Side-chain changes in a minibinder against phage regulatory protein CII (CP76)

Target sequence: MKLFYDDEFDAITTAIGNSGKPFKDVAAFMFPDMKVESAYARLKACCNPSGDQRLTFGQVLRLMAFCESYDPLYHACDETLHARPDRKAPEDEAVKLMEAINNAADTMNRAMRAMEQLKARGGIRAVA

Starting binder sequence: GAAAERRRATREIRSAMQIVLRAGRELKAHGLGGAPSLRRLRAKKRAVIARMKEVFKPDNDEEGMQIIREAQ

Here is the predicted structure of the unmutated complex.
């Protein structure tokens, strides 16, 4: 993530560069019904400020998701005077949180069973 | 004894409920898992609260009732 972006082309190319994926693979993903060479040329043209080809907003969203890099989002936030948002936690973090909840629920069930057994034995009142 | 066992069980329930509440806040703050994950969390929490209401009585378990109130 950069401190600032010069323009949307800088943001898009930065996201592709940070993806760890070859540019050709990003292009093939973006234009799957084209031959790879044509997809490559098309994405290069969309990244050229001097050209007239552009990615649609939906295509930029798909590009960010595939690259797992969100520089175009951050640039849009900067340009519109919004704070850059925190990334939602990855899906495996959701699994870890649900696992922690299930483990906590199991602990609560065991503790509640112990409370029920205390009631059957006469509970706290019998101590007096 | 029985009083010590009751206090220990209540402390375990409080600690576990705090874990559930924290995890719920993190899911909401991060938009995690979409609607199905939040639906499952809410269902689990409701089931636990319902069982807590069967176990903790208002007249002799103020700490347990406080846990329920904080969870709702």
């Amino acid at each position: 993530m950069k401190l600032f972006y010069d323009d949307e082309f800088d943001a898009i190319t930065t996201a592709i560069g940070n993806s760890g994926k070859p540019f050709k693979d990003v292009a093939a993903f973006m234009f799957p019904d084209m031959k790879v060479e044509s997809a490559y040329a098309r994405l290069k043209a969309c990244c050229n400020p001097s050209g007239d080809q552009r990615l649609t907003f939906g295509q930029v969203l798909r590009l960010m998701a595939f690259c797992e890099s969100y520089d175009p989002l951050y640039h849009a936030c900067d340009e519109t005077l919004h704070a850059r948002p925190d990334r939602k936690a990855p899906e495996d973090e959701a699994v870890k949180l649900m696992e922690a909840i299930n483990n906590a629920a199991d602990t609560m069930n065991r503790a509640m069973r112990a409370m029920e057994q205390l009631k059957a034995r006469g509970g706290i009142r019998a101590v007096a | 004894g029985a009083a010590a066992e009751r206090r220990r069980a209540t402390r375990e329930i409080r600690s576990a409920m705090q874990i559930v509440l924290r995890a719920g806040r993190e899911l909401k703050a991060h938009g995690l898992g979409g609607a199905p994950s939040l639906r499952r969390l809410r269902a689990k929490k409701r089931a636990v609260i319902a069982r807590m209401k069967e176990v903790f009585k208002p007249d002799n378990d103020e700490e347990g009732m406080q846990i329920i109130r904080e969870a709702q």

The site on CII is a helical stretch from Pro90 to Lys119, where alanines and larger nonpolar residues such as Leu97, Ile101, Met108, Met112 and Met115 lie among polar and charged ones. Every structure and binding outcome here comes from computation, and none has been measured.

Each round alters the template, the best design so far. The first template is the 72-residue starting binder, which has no reliable modelled position on the target, so its residues have no contacts to describe.

Round 1. What happens to binding when the binder carries A16V, which enlarges an alanine in helix 1? Prediction: Binding probably deteriorates. The variant has no dependable placement either, so contacts cannot explain the drop. Valine branches next to the backbone and suits a helix less well than alanine, which may contribute.

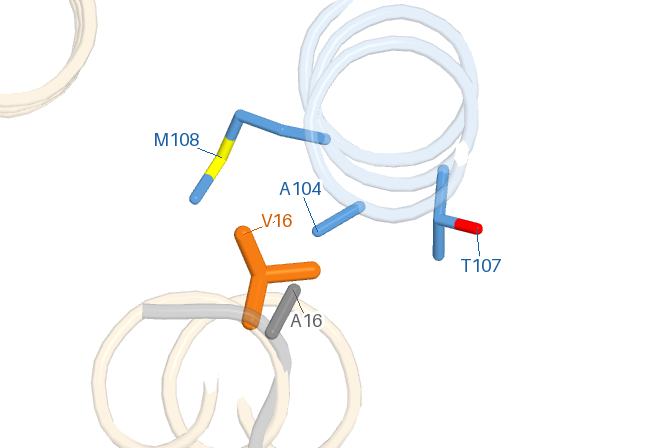
A16V with target Ala104, Thr107 and Met108, showing the old side chain in gray, the new one in orange and target residues in blue. Each close-up shows one of several predicted models, with close polar atoms joined by dashes; the description keeps to bonds found in a majority of the models.

Round 2. How does E12Y, which trades a helix 1 glutamate for an aromatic ring, rate as a change to the binder? Prediction: Harmful, most likely. The binder's position stays uncertain, leaving the cause open.

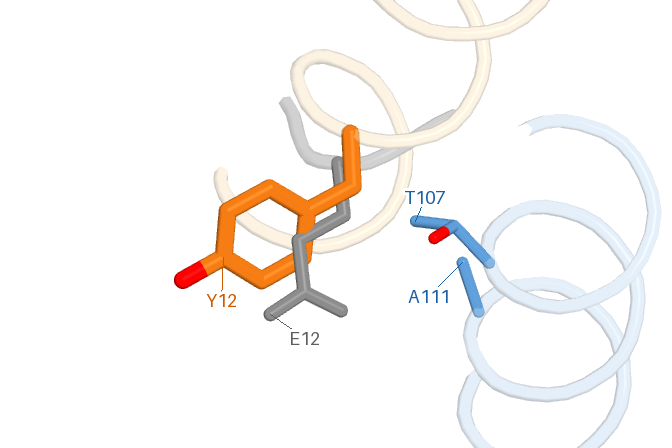
E12Y with target Thr107 and Ala111.

Round 3. In helix 2, L38D turns a leucine into an acid and K44Q removes a positive charge. What is their effect on binding? Prediction: Neutral. No clear binding arrangement emerges, and neither change is kept.

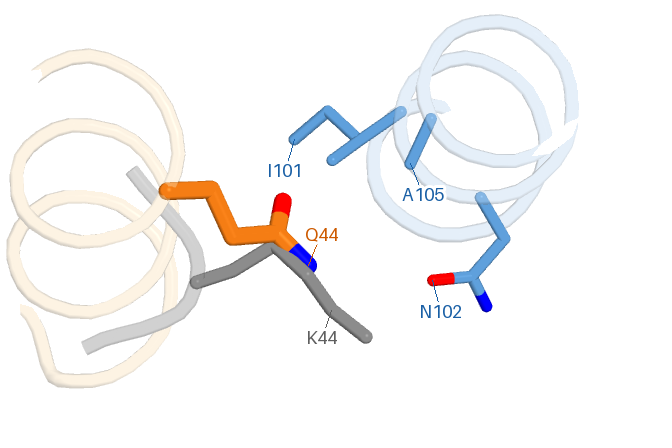
K44Q with target Ile101, Asn102 and Ala105.

Round 4. How does binding shift, if at all, when E26D shortens an acid in helix 1 and V55M lengthens a nonpolar side chain in helix 2? Prediction: It is not expected to shift appreciably. The variant still cannot be placed with confidence, and the template stays.

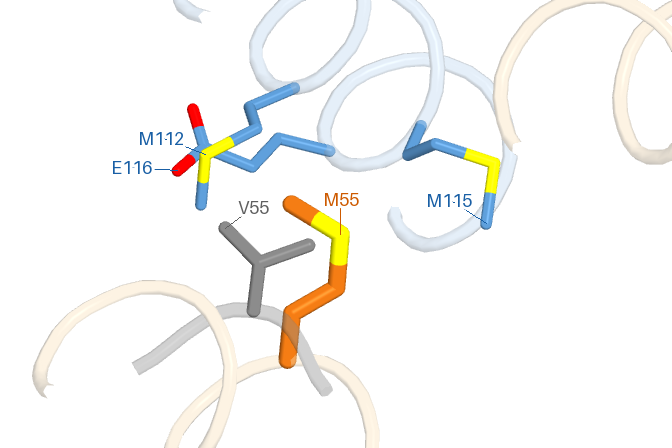
V55M with target Met112, Met115 and Glu116.

Round 5. G31W puts an aromatic ring in the loop after helix 1, and R51Y puts another in helix 2. Which binds more strongly, variant or template? Prediction: The template appears stronger. The added rings bring no settled position, and neither can be singled out as the cause.

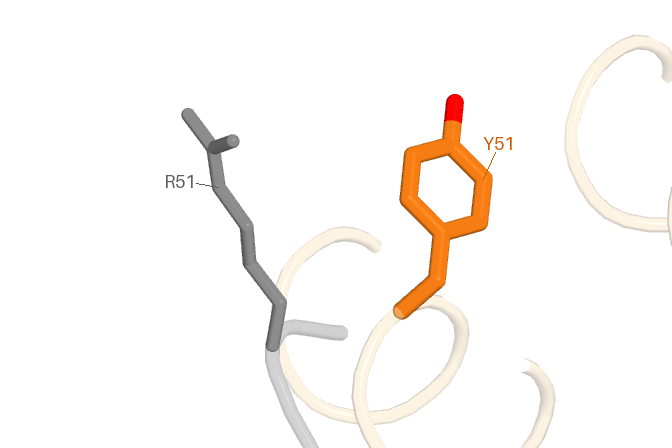
R51Y with the two binders superimposed and no target residue near enough to draw.

Round 6. What happens to binding when A16V in helix 1 is paired with F56M, which removes a ring from the loop after helix 2? Prediction: Binding probably deteriorates. Placement remains unresolved. A16V is unfavorable alone, so the result says little about Met56 in the binder.

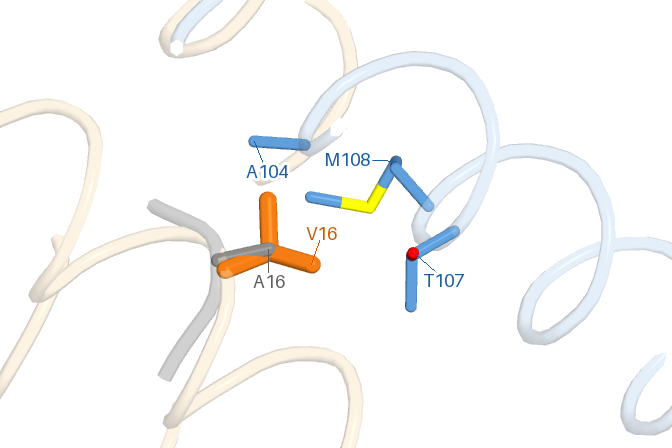
A16V beside target Ala104, Thr107 and Met108.

Round 7. How does A16E rate, giving the same helix 1 position a long, acidic side chain? Prediction: Highly beneficial, most likely, and the variant becomes the template. The binder now takes a well-defined position, with its Glu16 against target Ala104, Thr107 and Met108. No salt bridge from Glu16 appears, so the gain plausibly comes from a flexible, helix-friendly side chain that reaches farther than alanine or valine.

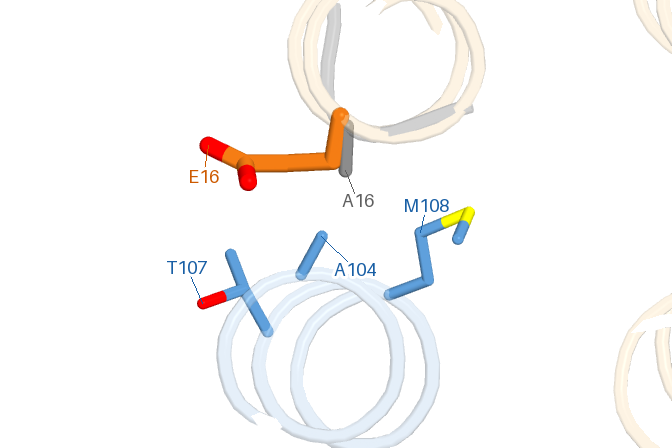
A16E with target Ala104, Thr107 and Met108, the two binders superimposed.

Round 8. Binder Glu5 in helix 1 rests on target Leu118, and the binder's loop residue Phe56 on target Met115. What is the effect of E5D with F56W, in brief? Prediction: Strongly negative. The binder loses its defined position. Aspartate may be too short to reach the leucine, or tryptophan too bulky beside the methionine; the round does not separate the two.

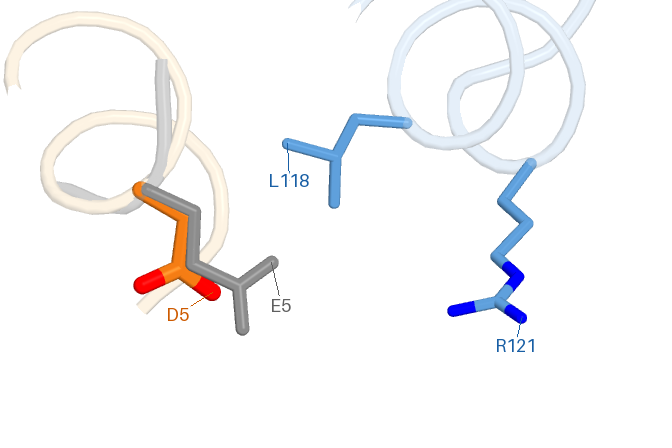
E5D with target Leu118 and Arg121.

Round 9. Binder Asp61, in the loop after helix 2, only grazes target Met115. How does binding shift, if at all, with D61P? Prediction: It is expected to shift sharply downward. The complex is no longer reliably modelled. So slight a contact hardly explains this, but proline restricts the backbone and may distort the loop.

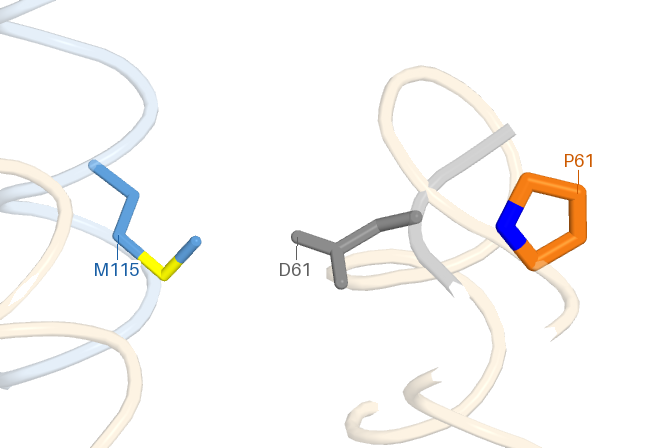
D61P with target Met115, the two binders superimposed.

Round 10. In helix 1, binder Glu5 meets target Leu118, while Glu16 meets target Ala104, Thr107 and Met108. Which binds more strongly, the template or a variant with E5R and E16D? Prediction: The template appears far stronger. The variant has no settled position. Aspartate keeps the charge at position 16 but is one carbon shorter, which fits a need for reach, although the charge reversal at position 5 could also be responsible.

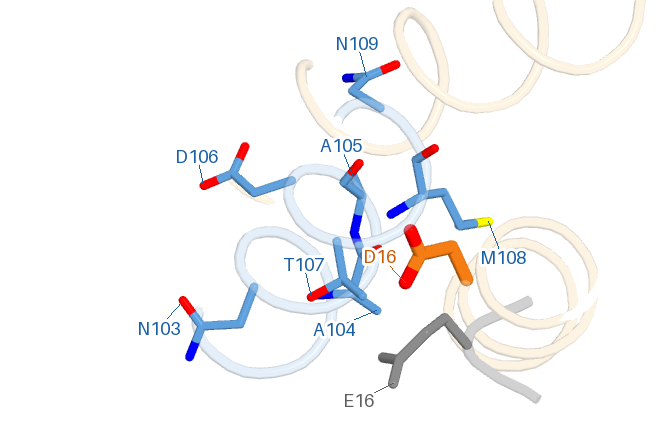
E16D with target residues Asn103 through Asn109, the two binders superimposed.

Round 11. Binder Val48 in helix 2 sits against target Ala105 and Met108. What happens to binding with V48F? Prediction: Binding probably deteriorates greatly. The binder can no longer be placed with confidence, likely because the ring does not fit where valine lies close to the target helix.

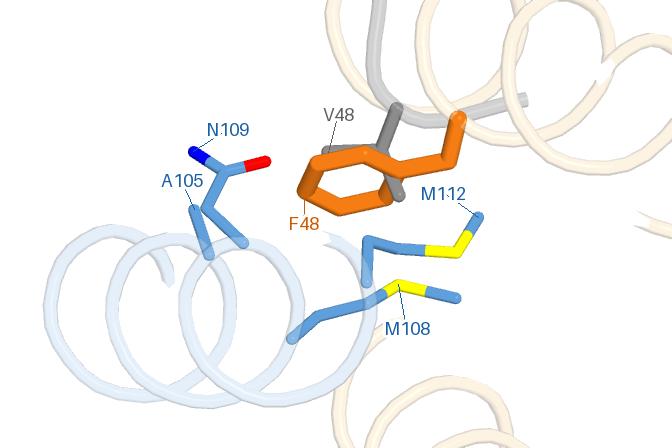
V48F with target Ala105, Met108, Asn109 and Met112.

Round 12. In helix 1, binder Arg6 lies on target Met115 and binder His30 has no consistent partner; Gly33 in helix 2 just brushes target Ala94. How do R6Y, H30L and G33A rate together? Prediction: Beneficial, most likely, and all three enter the template. Tyr6 contacts target Met115, Lys119 and Ile124 and hydrogen-bonds to that lysine. Leu30 covers target Pro90, Glu93 and Ala94, and Ala33 meets the same proline. Elsewhere, binder Arg40 reaches target Met98 and binder Arg51 hydrogen-bonds to target Asn109, while binder Val48 leaves target Ala105 and binder Asp59 loses a salt bridge to target Lys119. Added nonpolar coverage at both ends of the site may explain the gain, though no single change can be credited.

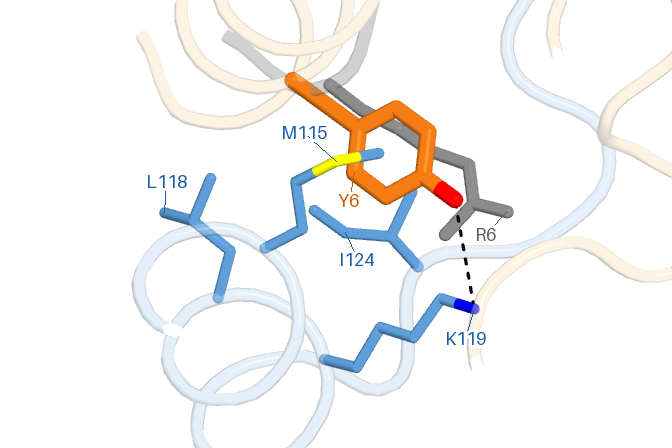
R6Y with target Met115, Leu118, Lys119 and Ile124.

Round 13. Along binder helix 1, Tyr6 touches target Met115, Lys119 and Ile124, Glu16 touches target Ala104, Thr107 and Met108, and Glu26 touches target Leu97. What is the effect of Y6R, E16K and E26R? Prediction: Neutral, so the template stays. Arg6 retains only target Met115, whereas Lys16 and Arg26 keep their predecessors' partners. Length thus seems to matter more than charge at position 16, since lysine and glutamate both offer a hydrocarbon stem, though opposing effects could be cancelling.

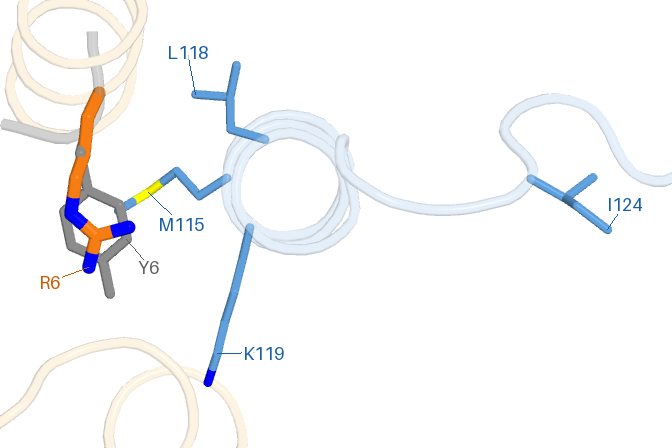
Y6R with target Met115, Leu118, Lys119 and Ile124.

Round 14. Binder Met52 in helix 2 presses against target Met112. How does binding shift, if at all, with M52Q? Prediction: It is expected to fall steeply. The binder's placement becomes uncertain. Glutamine is close to methionine in size, so the likely problem is its polar amide in a nonpolar contact.

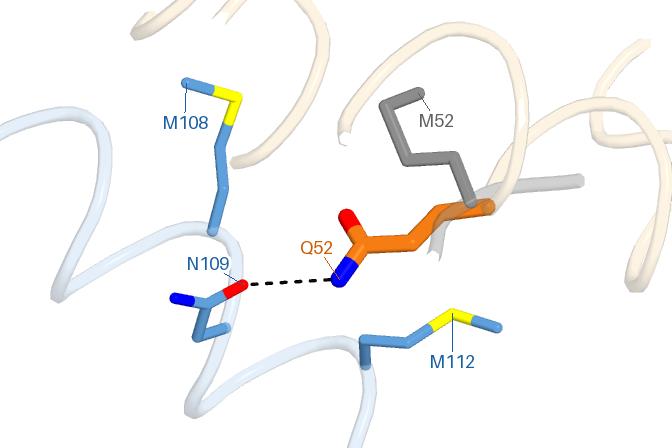
M52Q with target Met108, Asn109 and Met112.

Round 15. Binder Met17 in helix 1 contacts target Met108, and the binder's loop residue Asn60 skims target Arg125, Ala126 and Val127. Which binds more strongly, the template or a variant with M17L and N60E? Prediction: The template appears stronger. Leu17 still meets target Met108, and Glu60 skims target Arg125 and Ala126. However, binder Tyr6 loses its packing and hydrogen bond with target Lys119, binder Ile13 leaves target Met108, and binder Glu54 approaches the like-charged target Glu116. These indirect effects may account for the decline.

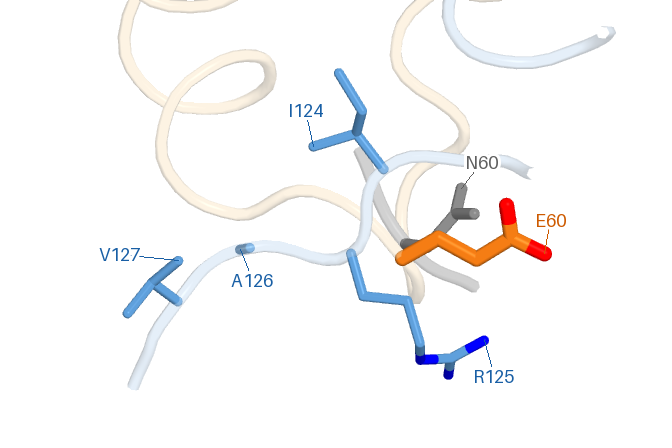
N60E with target Ile124, Arg125, Ala126 and Val127.

Round 16. Binder Ala9 in helix 1 touches target Met115, and Leu41 in helix 2 lies on target Ile101. What happens to binding with A9V and L41G? Prediction: Binding probably improves, and both changes join the template. Val9 spans target Ala111 and Met115, while Gly41 has only faint contact with target Met98 and Ile101. Binder Lys44 now reaches target Ile101 and binder Val48 regains target Ala105, although binder Tyr6 lets go of target Lys119 and Ile124. Valine may fill space beside a small target alanine, and losing the leucine may let helix 2 settle differently; neither effect is isolated.

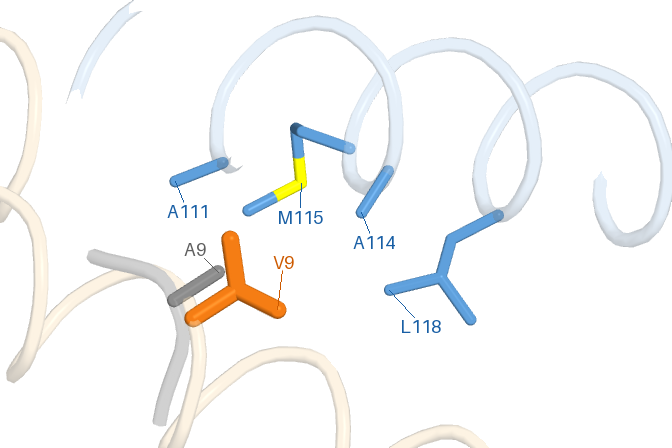
A9V with target Ala111, Ala114, Met115 and Leu118.

Round 17. In helix 1, binder Tyr6 rests on target Met115 and Ile19 on target Ala100 and Ala104; the binder's loop residue Lys57 scarcely reaches target Lys119. How do Y6W, I19S and K57V rate together? Prediction: Very harmful, most likely. Trp6 spreads over target Met115, Leu118 and Lys119 and Val57 stays marginal, but Ser19 makes no lasting contact. Binder Leu30, Ala33 and Arg40 also lose target Ala94, Pro90 and Met98, respectively. Uncovering the two alanines beneath the isoleucine is a plausible cause, though I19S is not tested alone.

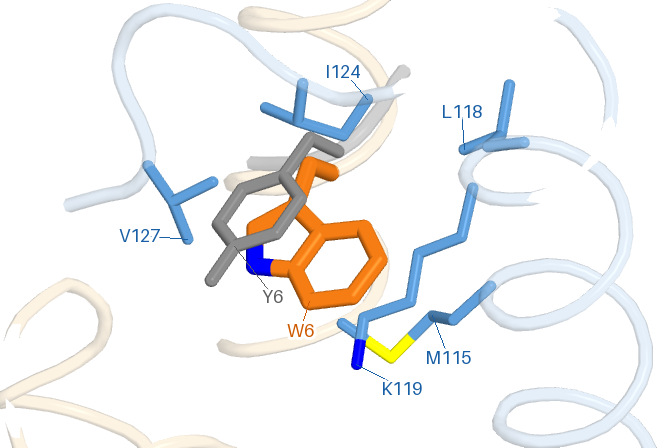
Y6W with target Met115, Leu118, Lys119, Ile124 and Val127.

Round 18. Binder Tyr6 in helix 1 contacts target Met115, and Ala33 in helix 2 contacts target Pro90. What is the effect of Y6E with A33V? Prediction: Neutral, and neither is kept. Both retain their partners, with Glu6 adding target Leu118 and Val33 adding target Glu91, while binder Val55 loses a backbone hydrogen bond to target Lys119. These positions at the ends of the interface seem tolerant of substitution.

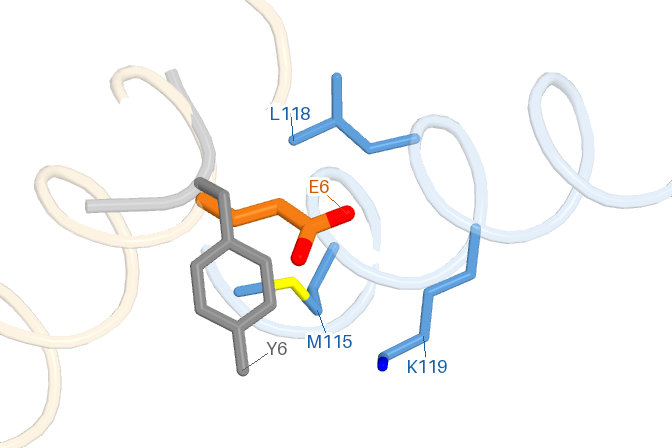
Y6E with target Met115, Leu118 and Lys119.

The best design overall is the template from round 16, which carries R6Y, A9V, A16E, H30L, G33A and L41G. It has a confidently modelled interface and is predicted to bind far better than the starting binder.

Final binder sequence: GAAAEYRRVTREIRSEMQIVLRAGRELKALGLAGAPSLRRGRAKKRAVIARMKEVFKPDNDEEGMQIIREAQ

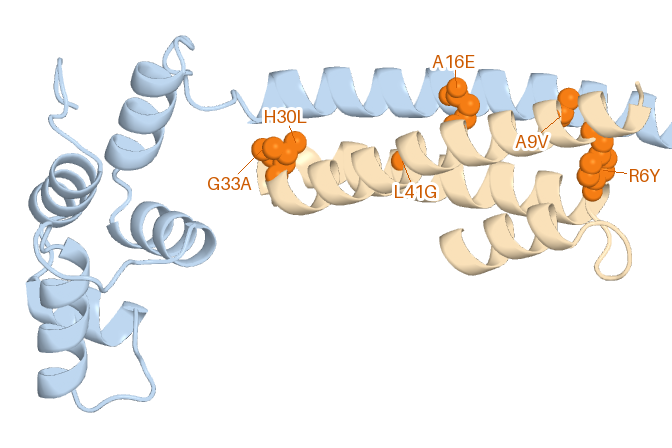
The whole final complex, with the target in pale blue, the binder in pale orange and side chains that differ from the start as orange spheres.

The predictions favor a binder whose two helices lay hydrocarbon along the target's nonpolar face. The clearest preference is at binder position 16, for a long, flexible side chain over target Ala104, Thr107 and Met108: glutamate serves, and lysine appears tolerated. Single changes also support compact valine at 48, against target Ala105 and Met108, and nonpolar methionine at 52, against target Met112.

Evidence from combined changes is less certain. It favors binder Ile19 over the target's alanines, Glu5 by target Leu118, Phe56 by target Met115, Val9 together with Gly41, and Leu30 with a small nonpolar residue at 33 near target Pro90. Binder position 6 appears to accept aromatic, basic or acidic side chains.

The predictions disfavor short side chains at binder position 16, a bulky ring at 48, a polar amide at 52, proline at 61 and probably a small polar residue at 19. Extra contacts at the edge of the site are not expected to make up for packing lost at its center.